# Editing a minibinder against a Paenibacillus acetyltransferase

The target is a GCN5-like N-acetyltransferase from Paenibacillus.

Target sequence: MDIRMAGREEIGLVYEIMQEAFREYAGVLQPPSGALGEKPEDLLPLFEAGGGAVLAWEAGRAVGSARYKRDGDRDALYIGRVAVLPDCRRRGIGEALLRHLEELARGLGYSRTTLGVRLSIPGNVSYYERHGYRPVEKHEYPCGRDSWYIMSKELQRWEEGGRPA

Starting minibinder: QSLEEELMEVPGLTPEQAKEMKKIMMYYLKKLKALKEKGDKAGMEKAMKELEAAFLKLAGGDKDLAARMVKYYKNYFKMKEKSWDDQDEQ

All structures and binding outcomes here are computational predictions, and none has been measured.

Trial 1. Given W to F at position 84, the variant is expected to bind about as well as the starting design. This binder residue sits in the loop after helix 4, where tryptophan lies against the target's L46, R67, Y68, K69, Y78, G80 and R81. Phenylalanine covers the same patch and adds I79, though the backbone hydrogen bond to target Y78 goes. A smaller aromatic ring seems to be enough here. The starting design remains the current lead.

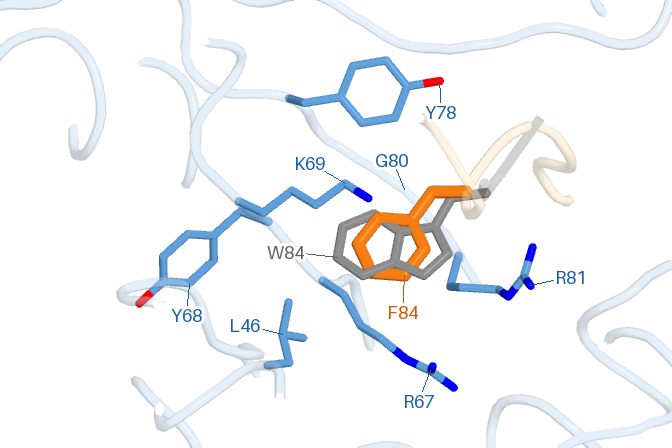
W to F at binder position 84 near target L46, Y68, Y78 and R81, with the old side chain gray, the new one orange and target residues blue. Dashes in these pictures mark polar contacts in a single prediction; the text follows the consensus of the predictions, so the two can differ.

Trial 2. Y to H at position 72, together with E to K at position 89, is predicted to weaken affinity sharply. In the current lead, Y72 on helix 4 rests against target P142, while E89 in the tail forms a salt bridge with the target's R89. Histidine offers the proline a smaller, more polar ring, and lysine puts a positive charge beside an arginine. Either could hurt, but the variant cannot be placed reliably on the target and the effects cannot be separated. Both edits are dropped.

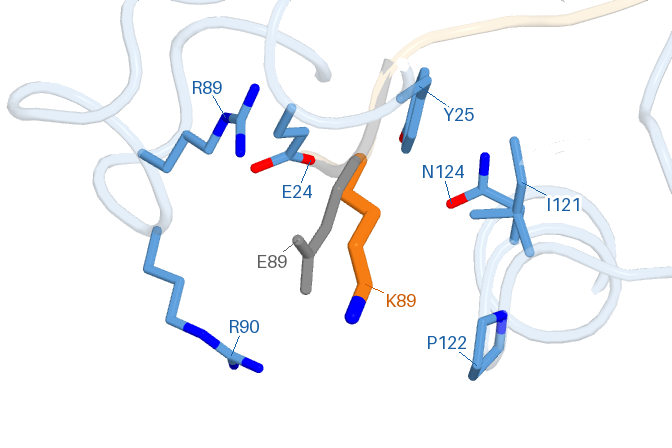
E to K at binder position 89, with target E24, Y25, R89 and R90.

Trial 3. With M to Q at position 8, the modelled bond with the target is about as strong as in the current lead. Neither side chain makes a lasting contact with the target from this spot on helix 1, which probably explains why a polar replacement matters so little. The edit is not kept.

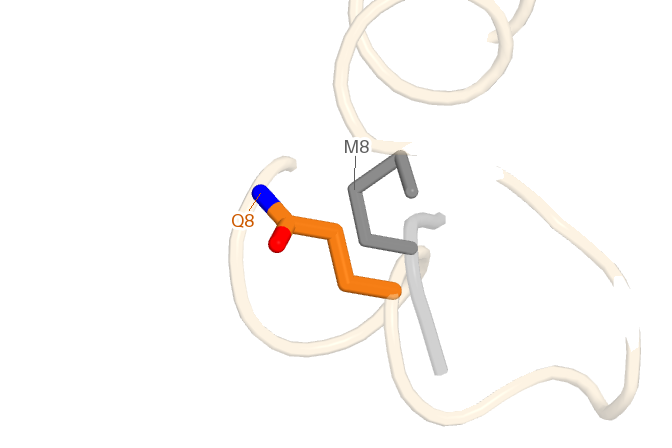
M to Q at binder position 8, with no target residue near enough to draw.

Trial 4. For W to A at position 84, the computed effect on binding is unfavorable. Alanine leaves the broad patch that tryptophan covers and touches target Y141 and W148 instead, while the neighboring binder residue D85 loses its backbone hydrogen bond with target R118. Since phenylalanine is tolerated, the likely problem is that a methyl group cannot stand in for a broad ring. The current lead stays.

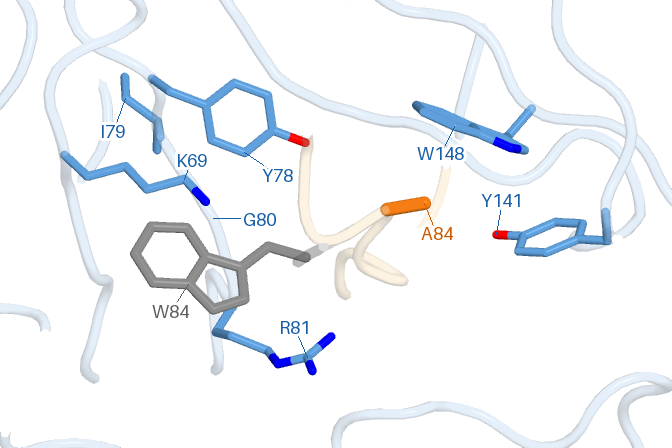
W to A at binder position 84, with target K69, Y78, Y141 and W148.

Trial 5. E to H at position 81 is a large predicted regression from the current lead. That is surprising, because this helix 4 glutamate sits near another negative charge, target D73. Histidine removes that pairing but finds no stable partner. Meanwhile, binder K82 loses its salt bridge to D73 and ends up near the positive target R74, and binder K78 slips off target W148. The cost may come from unsettling these neighbors, though the contacts do not fully account for its size. E81 stays.

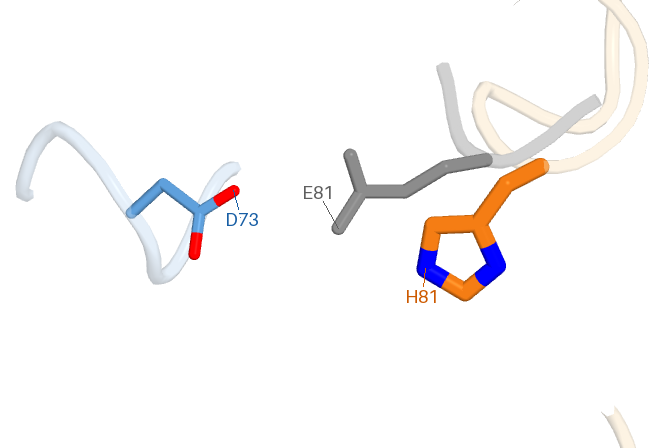
E to H at binder position 81, with target D73.

Trial 6. There is reason to expect that K to A at position 82 makes binding weaker. From the end of helix 4, lysine forms salt bridges with target D71 and D73 and lays its hydrocarbon stem against the target's Y78, W148 and I150. Alanine keeps only the W148 contact. The site appears to reward a side chain that both covers nonpolar surface and reaches a polar partner, so the edit is set aside.

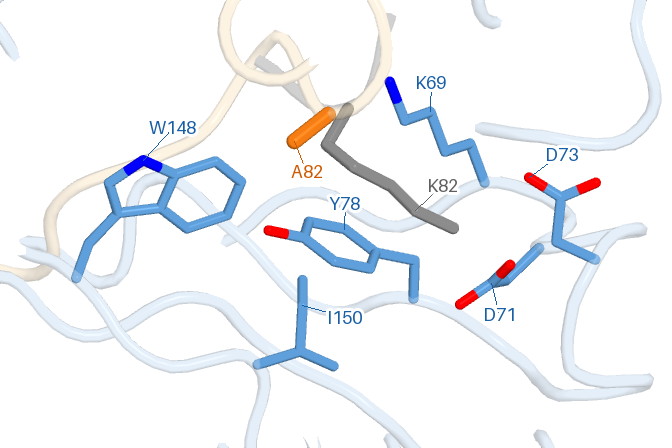
K to A at binder position 82, with target D71, D73, Y78, W148 and I150.

Trial 7. Given S to E at position 83, the variant is expected to fall far short of the current lead. Serine, just past helix 4, hydrogen-bonds to target K69 and, through its backbone, to target Y78. Glutamate might seem a natural partner for that lysine, yet no dependable bound arrangement emerges. The longer side chain may not fit, but there are no new contacts to check that against. Serine is retained.

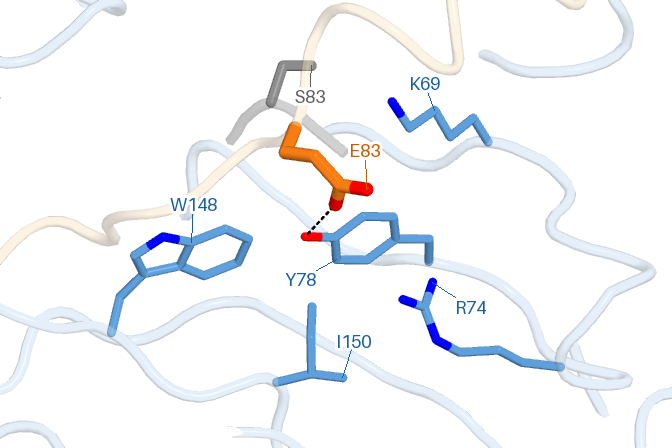
S to E at binder position 83, with target K69, R74, Y78 and W148.

Trial 8. K to Y at position 82, combined with W to F at position 84, improves predicted affinity. Tyrosine gives up the lysine's salt bridges but hydrogen-bonds to target D71 and sets its ring against the target's Y78, W148 and I150. F84 covers the same patch as in trial 1. The binder shifts, with S83 gaining a backbone hydrogen bond to target K69 and D85 losing its hydrogen bonds to target R118 and Y141. Because F84 alone is neutral, the gain probably comes from tyrosine, perhaps with help from the pairing. Its ring plausibly suits this nonpolar surface better than a flexible lysine does. Both edits go into the new current lead.

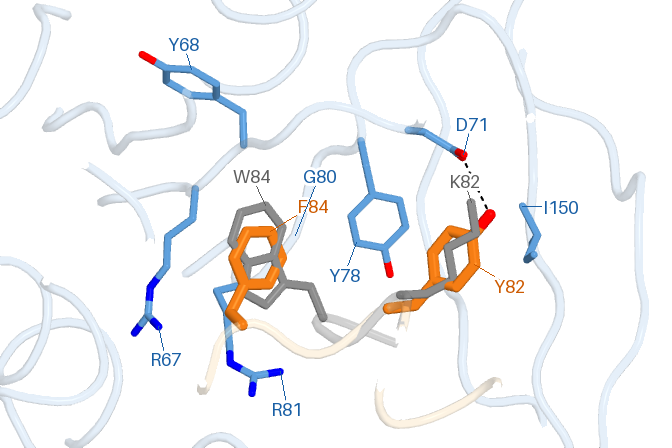
K to Y at binder position 82 and W to F at position 84, with the old binder laid onto the new pose beside target Y68, D71, Y78, R81 and I150.

Trial 9. With E to A at position 37, the predicted bond with the target is about as strong as in the current lead. This helix 2 position has no persistent target contact before or after the edit. Binder D85 lets go of target D42, at no apparent cost. The edit is not carried forward.

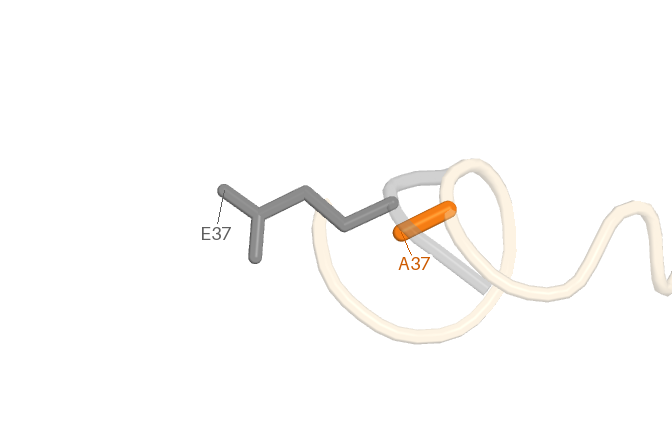
E to A at binder position 37, with no target residue close enough to show.

Trial 10. For P to L at position 11, the computed call on binding is favorable. Neither residue holds a contact with the target, but nearby on helix 1 the binder's E6 and V10 now settle against target C143. Proline restricts the backbone and lacks the amide hydrogen used in helical hydrogen bonds, so replacing it may let this stretch sit closer to the target. L11 joins Y82 and F84 in the current lead.

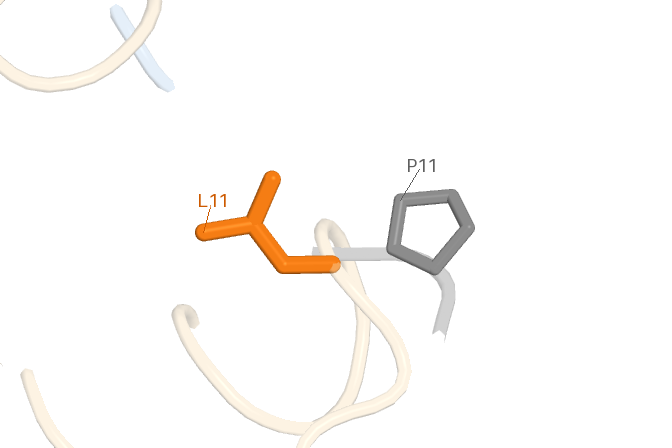
P to L at binder position 11, with no target residue within drawing range.

Trial 11. N to L at position 75 is a modelled step back from the current lead. Both side chains lie against target E140 and P142 from helix 4, but with leucine the flanking salt bridges disappear: binder K71 to target E140, and binder K78 to target D73. A polar amide may suit this charged neighborhood better than a branched hydrocarbon, and asparagine stays.

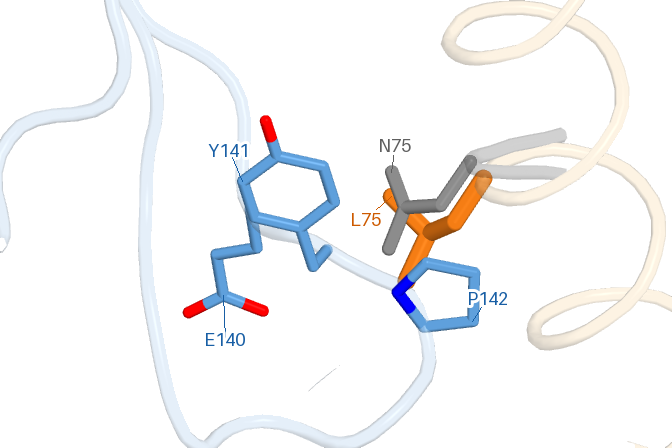
N to L at binder position 75, with target E140, Y141 and P142.

Trial 12. There is reason to expect that E to F at position 6, along with D to G at position 85, makes binding weaker. On helix 1, E6 rests against target C143, whereas phenylalanine only grazes target P32. In the tail, D85 brushes target E38 and R81, and glycine makes only a faint contact with target D42. The lost C143 contact or a more flexible tail could be responsible, but neither edit is tested alone. Both are discarded.

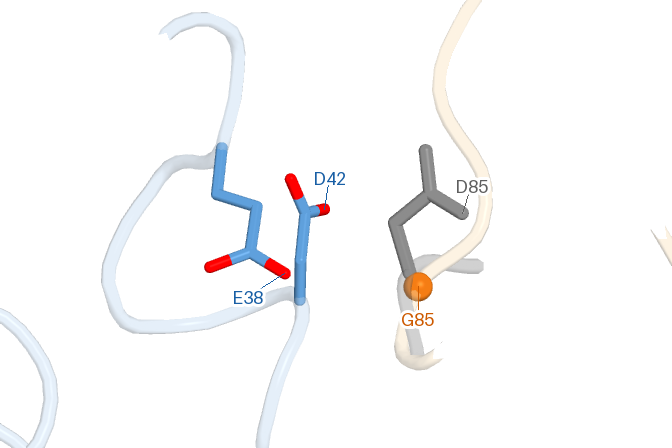
D to G at binder position 85, with target E38 and D42.

Trial 13. M to S at position 79, paired with F to L at position 84, is predicted to weaken affinity greatly. Methionine on helix 4 spans target Y141 and P142, while serine reaches only Y141. Of the patch beneath F84, leucine retains just target Y78 and R81. The binder also moves, separating its V10 from target C143 and its K78 from target D73. Both edits reduce nonpolar coverage, a plausible cause, though their shares are unknown. The current lead is unchanged.

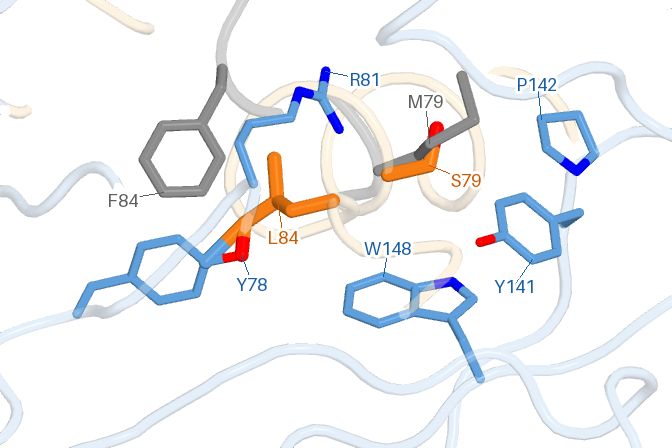
M to S at binder position 79 and F to L at position 84, with target Y78, R81, Y141 and P142.

Trial 14. With S to Y at position 83, the computed bond with the target is weaker than in the current lead. Serine's backbone hydrogen bond to target K69 gives way to one with target R81, the new ring leans on target G34, and the binder changes position. Together with the glutamate result, this suggests that a small residue best preserves the loop's fit. S83 stays.

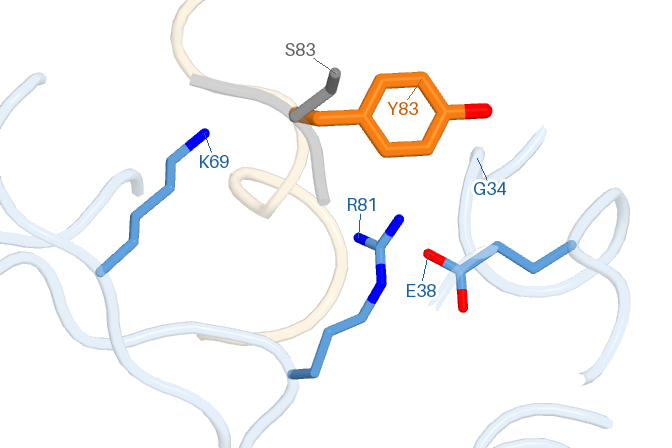
S to Y at binder position 83, with target G34, E38, K69 and R81.

Trial 15. For K to L at position 78, the predicted effect on binding is unfavorable. Leucine on helix 4 keeps the lysine's contacts with target H139 and W148 but cannot form its salt bridge with target D73, and the binder shifts. Lysine's charged tip seems to matter as well as its nonpolar stem, so the edit is dropped.

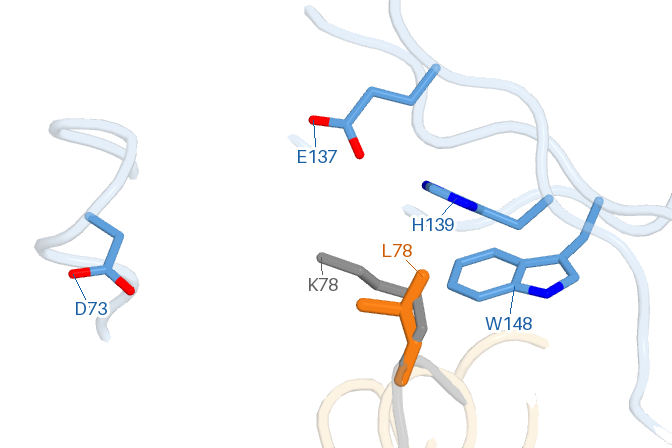
K to L at binder position 78, with target D73, E137, H139 and W148.

The best design overall comes from trial 10 and carries P to L at position 11, K to Y at position 82 and W to F at position 84. It is predicted to bind far better than the starting design, with a confidently modelled interface.

Final sequence: QSLEEELMEVLGLTPEQAKEMKKIMMYYLKKLKALKEKGDKAGMEKAMKELEAAFLKLAGGDKDLAARMVKYYKNYFKMKEYSFDDQDEQ

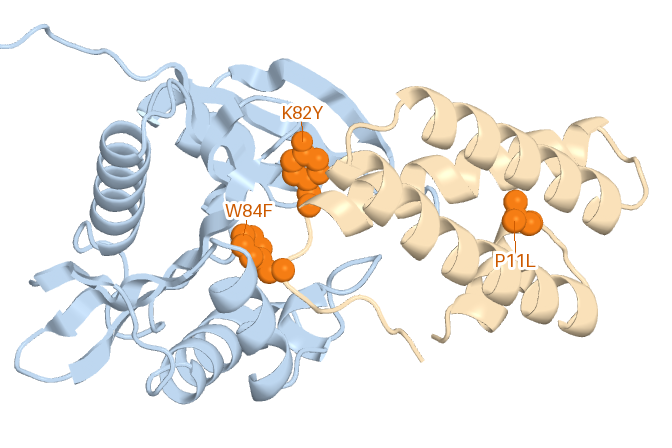
The whole final complex, with the target pale blue, the binder pale orange and the side chains that differ from the start as orange spheres.

For this target, the predictions favor an interface carried by helix 4 and the start of the following loop. Binder position 84 wants an aromatic ring over the patch around target L46, Y68 and Y78. Position 82 does best with tyrosine, which hydrogen-bonds to target D71 while covering the target's Y78, W148 and I150. Between them, a small serine is preferred at 83.

Along helix 4, the models favor keeping a polar N75, a positive K78 opposite target D73, and E81 despite its nearby like charge. Binder Y72, Y76 and M79 surround target P142, though none is tested alone. On helix 1, leucine in place of proline at 11 appears to help its neighbors reach target C143.

The predictions argue against alanine at 82 or 84, glutamate or tyrosine at 83, histidine at 81, and leucine at 75 or 78, where added hydrophobicity comes with lost salt bridges.